Editing an antibody against a Burkholderia SecDF head subdomain

The target is a SecDF P1 head subdomain-containing protein from Burkholderia ubonensis, and the sequence used here may be just one domain of it.

Target sequence: MSLRWAALFCACGLSTTVFAEPALFQLNSSCDFSDISLRIYKDGPYNSVTQEIPVSLYVTLTPDAQARMTEVTSRNLKKEIALVIDGKQIRVITVQEVIHNSNLQIPLNHRDVYDLLPKLLVKKEVGACSSR

Starting antibody Fv: VH: EVQLLESGGGLVQPGGSLRLSCAASGFTFSHNAMTWVRQAPGKGLEWVSSISDDGDNIYYADSVKGRFTISRDNSKNTLYLQMNSLRAEDTAVYYCAKESDFLRPGRALELWGRGTLVTVSS VL: DIQMTQSPSSLSASVGDRVTITCRASQSIDKELNWYQQKPGKAPKLLIYAASNLKSGVPSRFSGSGSGTDFTLTISSLQPEDFATYYCQQGYRPVLTFGQGTKLEIK

Co-folded model of the target and the binder:
């Protein structure tokens, strides 16, 4: 490392910590879920303001998607990650432990249900999820 | 240090009210669902109420519906339980607990406070 | 509500013993079953989540198994600090329920 580079980092006082936006964990429902279900809790309490019935999305990740989950959580221990499904950010969480399981439970508000459900029903096209 | 600290317990007469608080520190409070669990002296654990991370989903045990109100203030990292119309059977240690994140099914209660004692007696 | 029944209600054992505690749900809860340990005067502590996953920092002598309605917590070689009350809890429904507890005492 040359003194010129070291002096640049020290002299500018620039902190790269500003780049600490949440890492994105992106999922494509057509490619990344091997099984999905919605659980609608008709007999549970409703939201006190909106009266919305609680809904949770249960997914089983494909092996490749599960491996990406493990990698993202491993690299972001004690940091935030943003869960994005089909381009929609669903939640930001703080990673407490590396996630090795392929089954996820994702609480959804009704807006998320309306936005996601049509996309969850789209049939996977042949070759659309080929590896990169 | 990750911790939950309950306060607001005490002695109250039947029909009275108390407000419990649970102060959270060492984690991002606004990203976790929270739960109250109580334990009567010499008895087992009883779930009381849960509230989602954004406050938009709330559940109550049948034994407390209409009398207790769970709430949270994410700007103060604090969970609350307003207890009205208290009965002798509400006498218990009340624990505040942090639920697992949504990435793990099963709603495990990962972190518990030390508890605060509520005694309802004439 | 989903009823959770633990067996036995109490158990006496010696240090070094293998101990098994069971939990039965009144309907299928898949693997959405958690186990807790509670010592007198203390708050409960999570041991096992989602039937079989050991919480970080919990000794490997603890293990969990089961799916559907029948679940087991096993302590492979009992230690003095393991004398406590153990609870199972389902999280399959929004209304959480606990088993009645199993008190593990020194023989």

The site is mostly strands and loops, running from R39 to Y58 and from R91 to I106, with a few residues in between. Numbering is sequential along each chain. Antibody residues are labelled heavy or light, and all others belong to the target.

The structures and binding effects described here all come from prediction, with none measured at the bench. Each mutant is compared with the parent, the best design up to that point.

1. Heavy R104I is predicted to be tolerated. The arginine, in CDR-H3, packs against E97 and I99 and forms a salt bridge with E97, while isoleucine only grazes Q105. Heavy L103 gains a backbone hydrogen bond with Q105 and heavy P105 settles against L104, which may offset the loss. The parent stays.

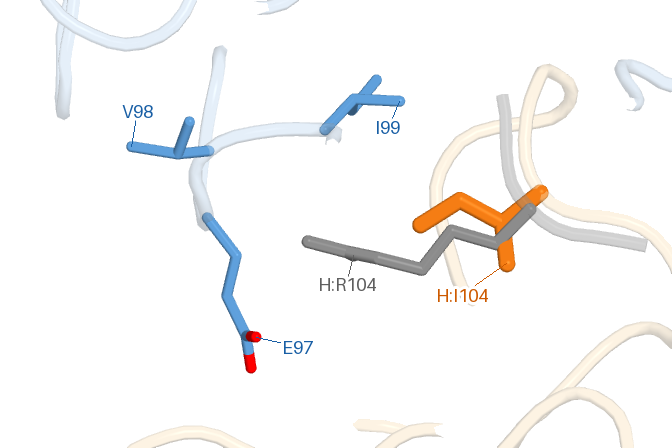
Heavy R104I near target E97, V98 and I99, with the old side chain in gray, the new one in orange and the target in blue. Here and below, any dashes link polar atoms that lie close in one sampled model; the description keeps to bonds found in a majority of the models.

2. Heavy F102A with heavy R104L is also predicted to be tolerated. Alanine touches R91 and P107 but gives up the phenylalanine's packing on L83, I93 and I106, while leucine keeps I99 and loses the salt bridge. Removing so large a ring would usually hurt, so the backbone bond that again appears between heavy L103 and Q105 may be compensating. Neither edit is kept.

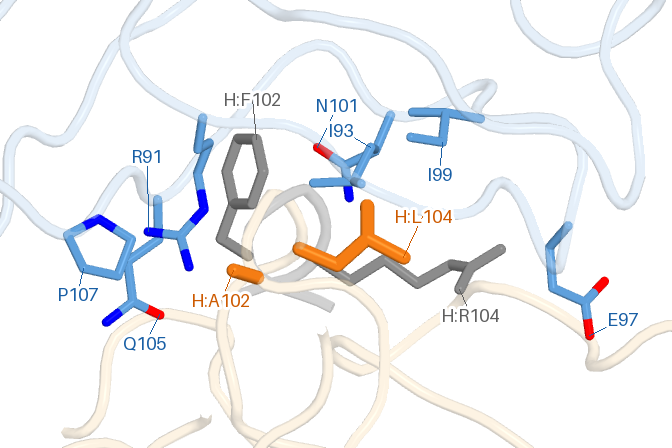
Heavy F102A and R104L among target R91, I93, E97, I99 and Q105.

3. Combining heavy Y59V, F102L and R104H with light Y92D is predicted to be severely damaging. In the parent, heavy Y59 rests on P45 and P54, and light Y92 lies against R39. The mutant has no reliable docked structure, so its contacts cannot be read. Heavy positions 102 and 104 have already accepted changes, which casts some suspicion on the lost tyrosines. The parent stands.

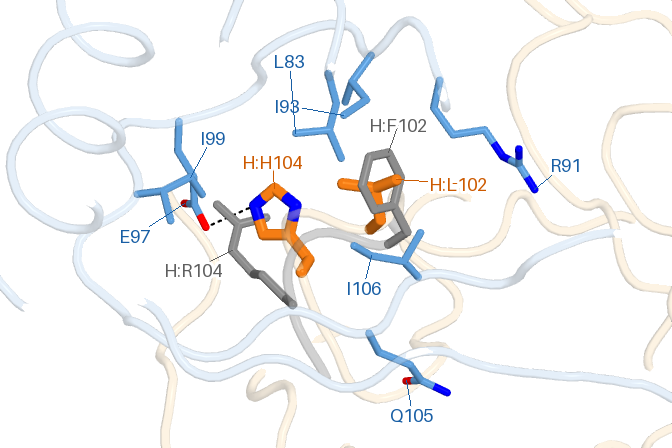
Heavy F102L and R104H with target L83, R91, I93, E97 and I99.

4. Light Y92W, in CDR-L3, is predicted to be tolerated. Tryptophan still packs on R39 and also reaches Y58, while the backbone hydrogen bond moves from R39 to Y41. Either flat ring seems to suit the arginine, but the larger one brings no clear gain and is not adopted.

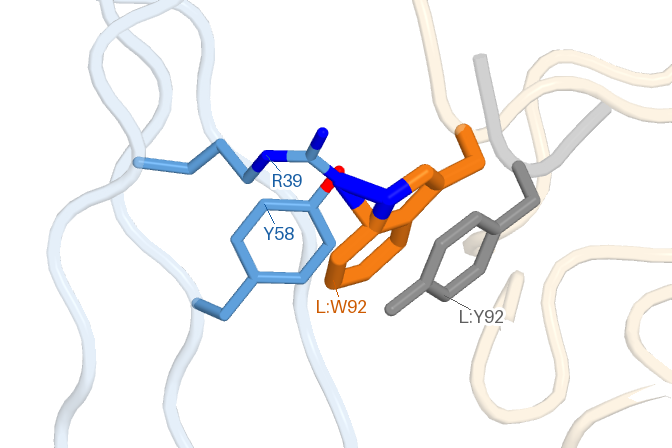
Light Y92W beside target R39 and Y58.

5. Together, heavy N57Y and light K55R are predicted to be advantageous. The CDR-H2 asparagine only brushes N47 and P54, whereas tyrosine packs against both and against E52. Light position 55 remains at the fringe of E97, and light Y49 gains a hydrogen bond to N101. The added packing is a plausible cause, though neither edit is tested alone. This mutant becomes the parent.

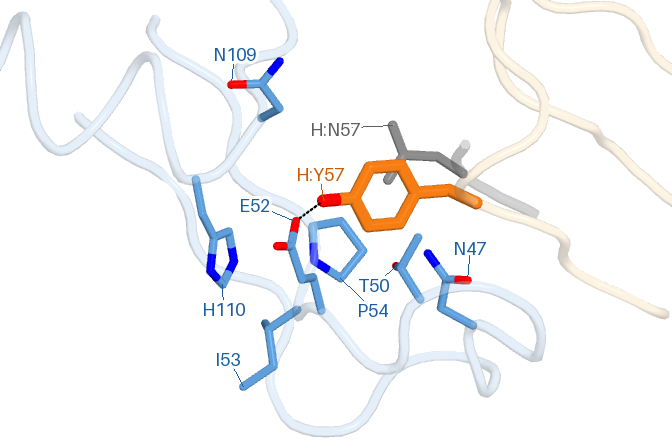
Heavy N57Y near target N47, E52 and P54.

6. For heavy Y59K, the prediction is that it is tolerated. Lysine keeps the contact with P45, presumably through its long hydrocarbon stem, but loses P54. Hydrogen bonds from heavy L103 and light Y49 to N101 also disappear. A ring appears optional here, although the parent retains its tyrosine.

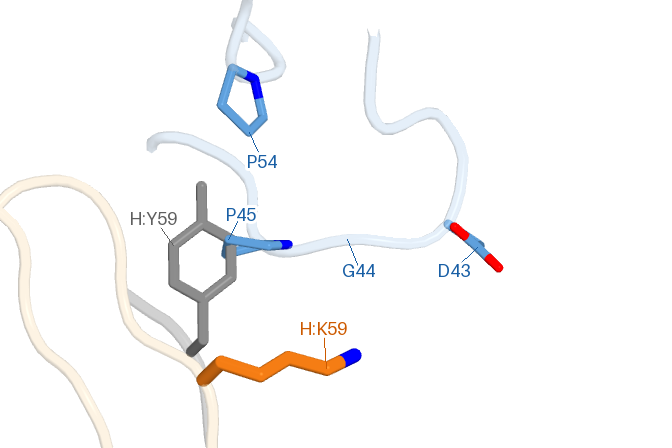
Heavy Y59K near target P45 and P54.

7. Heavy H31E, in CDR-H1, is predicted to be advantageous. Histidine packs on V92 and hydrogen bonds to its backbone; glutamate drops that bond and packs on V92 and I93. No salt bridge appears, and this small exchange does not explain the gain. The edit is carried forward.

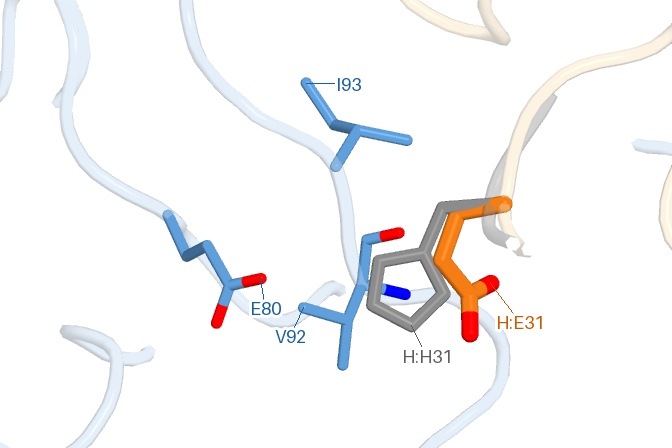
Heavy H31E beside target E80, V92 and I93.

8. A CDR-H2 rewrite, heavy S52N, D56N, Y57D and I58T, is predicted to be advantageous. Heavy N56 keeps T50, adds packing on V49 and trades a backbone bond to S48 for one with V49. Heavy D57 gives up P54, keeps P45 and hydrogen bonds to S48. Heavy T58 extends its predecessor's backbone pairing with Y46 to include N47, while heavy position 52 has no lasting contact before or after. Elsewhere, heavy E31 now forms a salt bridge with R91. Closer backbone pairing may be the benefit, but no single edit can take credit. All four enter the parent.

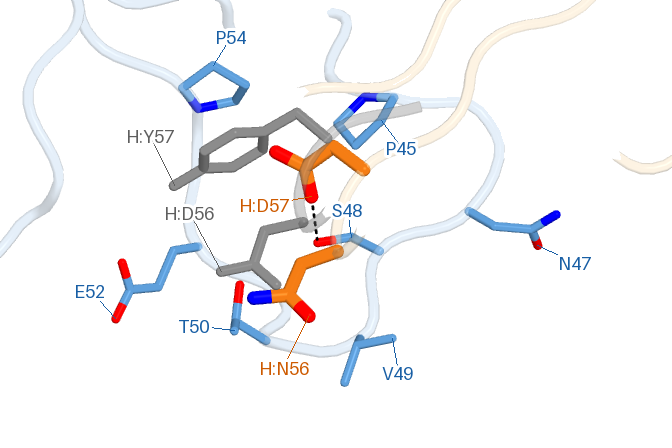
Heavy Y57D and D56N along target P45, N47, S48, V49 and T50.

9. Heavy F29S with light E32V is predicted to be damaging. Light E32, in CDR-L1, forms a salt bridge with R39 and a hydrogen bond with Y58, and valine can make neither. Heavy position 29 has no stable target contact either way, yet neighbouring heavy T28 loses its hydrogen bonds to E80 and T94, perhaps because the phenylalanine supports the loop. Both edits are dropped.

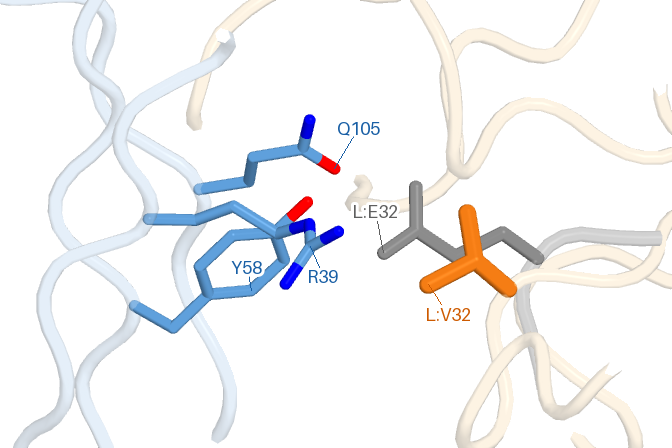
Light E32V near target R39, Y58 and Q105.

10. Heavy T28I plus light E32Q is likewise predicted to be damaging. Isoleucine lacks the threonine's hydroxyl, loses the bonds to E80 and T94 and hardly reaches the target. Glutamine has glutamate's shape without its charge, and only skims Y58 and Q105. The same two polar anchors are lost as in the previous mutant, so their effects cannot be separated. The parent is unchanged.

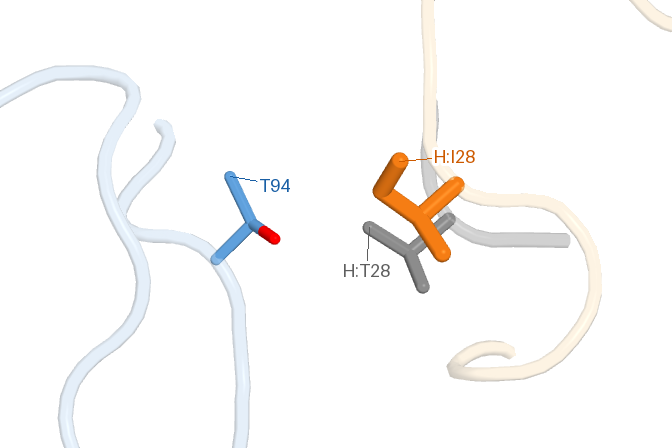
Heavy T28I by target T94, with the old binder laid onto the new pose.

11. The pair heavy D101Q and P105D is predicted to be strongly damaging. The parent's aspartate packs on I93 and its proline on N103; the new glutamine makes only glancing contacts, and the new aspartate holds none. The antibody shifts, breaking the links from heavy T28 to T94 and heavy E31 to R91. Losing proline's rigidity may reshape CDR-H3, though either edit could be responsible. Neither is retained.

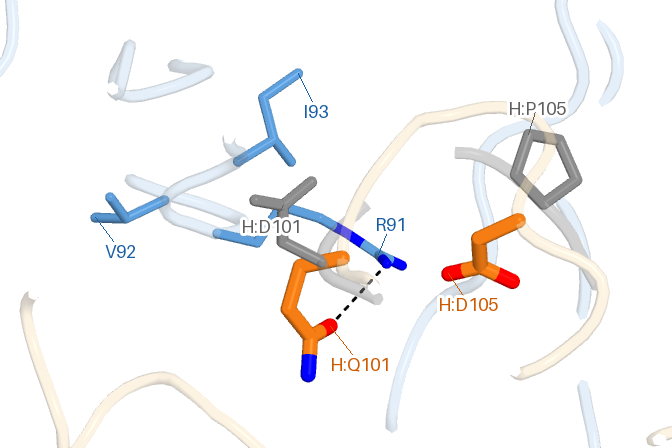
Heavy D101Q near target R91, V92 and I93, with the old binder laid onto the new pose.

12. Heavy L103F with light Y92P is predicted to be severely damaging. Phenylalanine keeps leucine's hydrophobic partners, M69, I93 and I99, and adds T73 and I81. Proline, however, loses the tyrosine's packing on R39, and heavy N56 and D57 lose their bonds to V49 and S48. The proline may distort CDR-L3, or the bulkier ring may displace the antibody. Extra local packing does not rescue the pair, which is discarded.

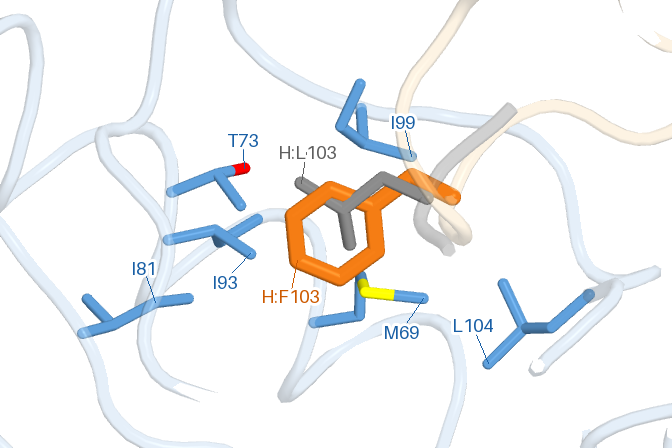
Heavy L103F among target M69, T73, I81, I93 and I99.

13. Heavy E31T is predicted to be tolerated. Threonine gives up the R91 salt bridge but still packs on V92, and makes hydrogen bonds with R91 and the V92 backbone. Negative charge therefore seems dispensable here. Glutamate remains in the parent.

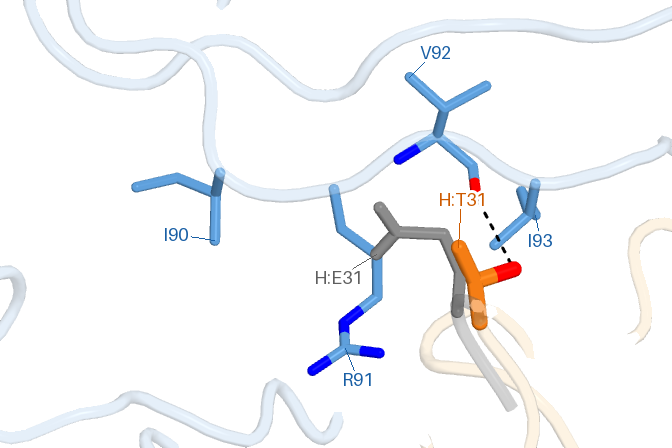
Heavy E31T beside target R91, V92 and I93.

14. Restoring four starting residues through heavy E31H, N56D and D57N and light R55K is predicted to be heavily damaging. Histidine loses the R91 salt bridge, heavy positions 56 and 57 keep their bonds to V49 and S48, and the lysine gains a salt bridge with E97. Meanwhile, heavy T58, Y60 and K65 all let go of Y46. That release may matter, as may undoing the earlier gain at heavy position 31. The parent holds.

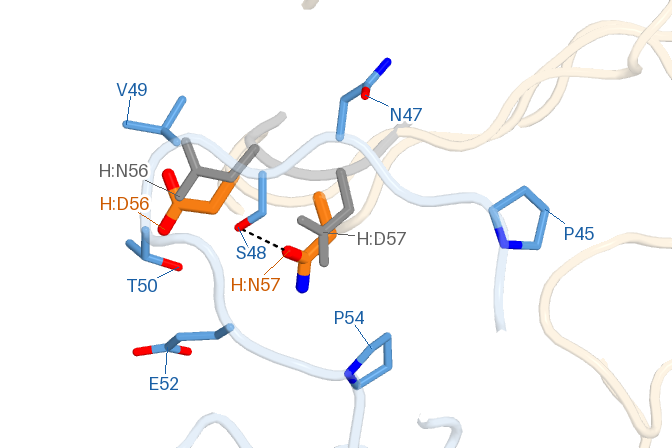
Heavy N56D and D57N along target P45, S48, V49 and T50.

15. Heavy T58P and D101E with light R55L and Y92L are predicted to be severely damaging. No dependable complex emerges to show what becomes of the parent's contacts, including heavy D101 on I93 and light Y92 on R39. Proline has no backbone NH, so it could disrupt heavy T58's pairing with Y46 and N47, but the other edits may contribute. None is kept.

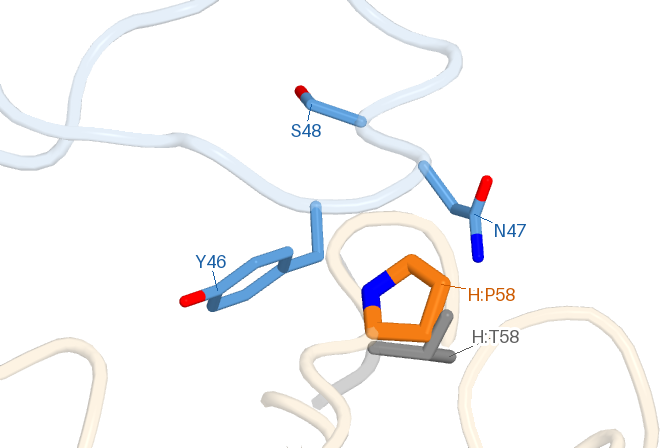
Heavy T58P with target Y46, N47 and S48.

The best design overall is mutant 8, carrying heavy H31E, S52N, D56N, N57D and I58T and light K55R. It is predicted to be far better than the start, with a confidently modelled interface.

Final sequence: VH: EVQLLESGGGLVQPGGSLRLSCAASGFTFSENAMTWVRQAPGKGLEWVSSINDDGNDTYYADSVKGRFTISRDNSKNTLYLQMNSLRAEDTAVYYCAKESDFLRPGRALELWGRGTLVTVSS VL: DIQMTQSPSSLSASVGDRVTITCRASQSIDKELNWYQQKPGKAPKLLIYAASNLRSGVPSRFSGSGSGTDFTLTISSLQPEDFATYYCQQGYRPVLTFGQGTKLEIK

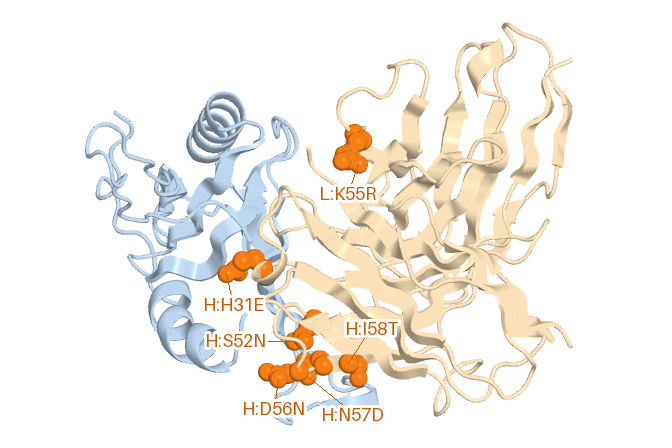
The whole final complex, with the target in pale blue, the binder in pale orange and side chains that differ from the start as orange spheres.

The predictions favor a binder that pairs its backbone with the target from Y46 to V49, here using compact polar residues at heavy positions 56 to 58. They favor a hydroxyl at heavy 28 for E80 and T94, glutamate or threonine at heavy 31, and an acid at light 32 and an aromatic ring at light 92 to meet R39. In CDR-H3, they favor keeping heavy D101 and P105, with heavy L103 on the hydrophobic patch of M69, I93 and I99. Heavy positions 59, 102 and 104 accept some changes without gain.

The predictions discourage proline at heavy 58 or light 92, removing heavy F29, and stripping the polar anchors at heavy 28 and light 32. These cautions all come from combined edits, so each remains an inference.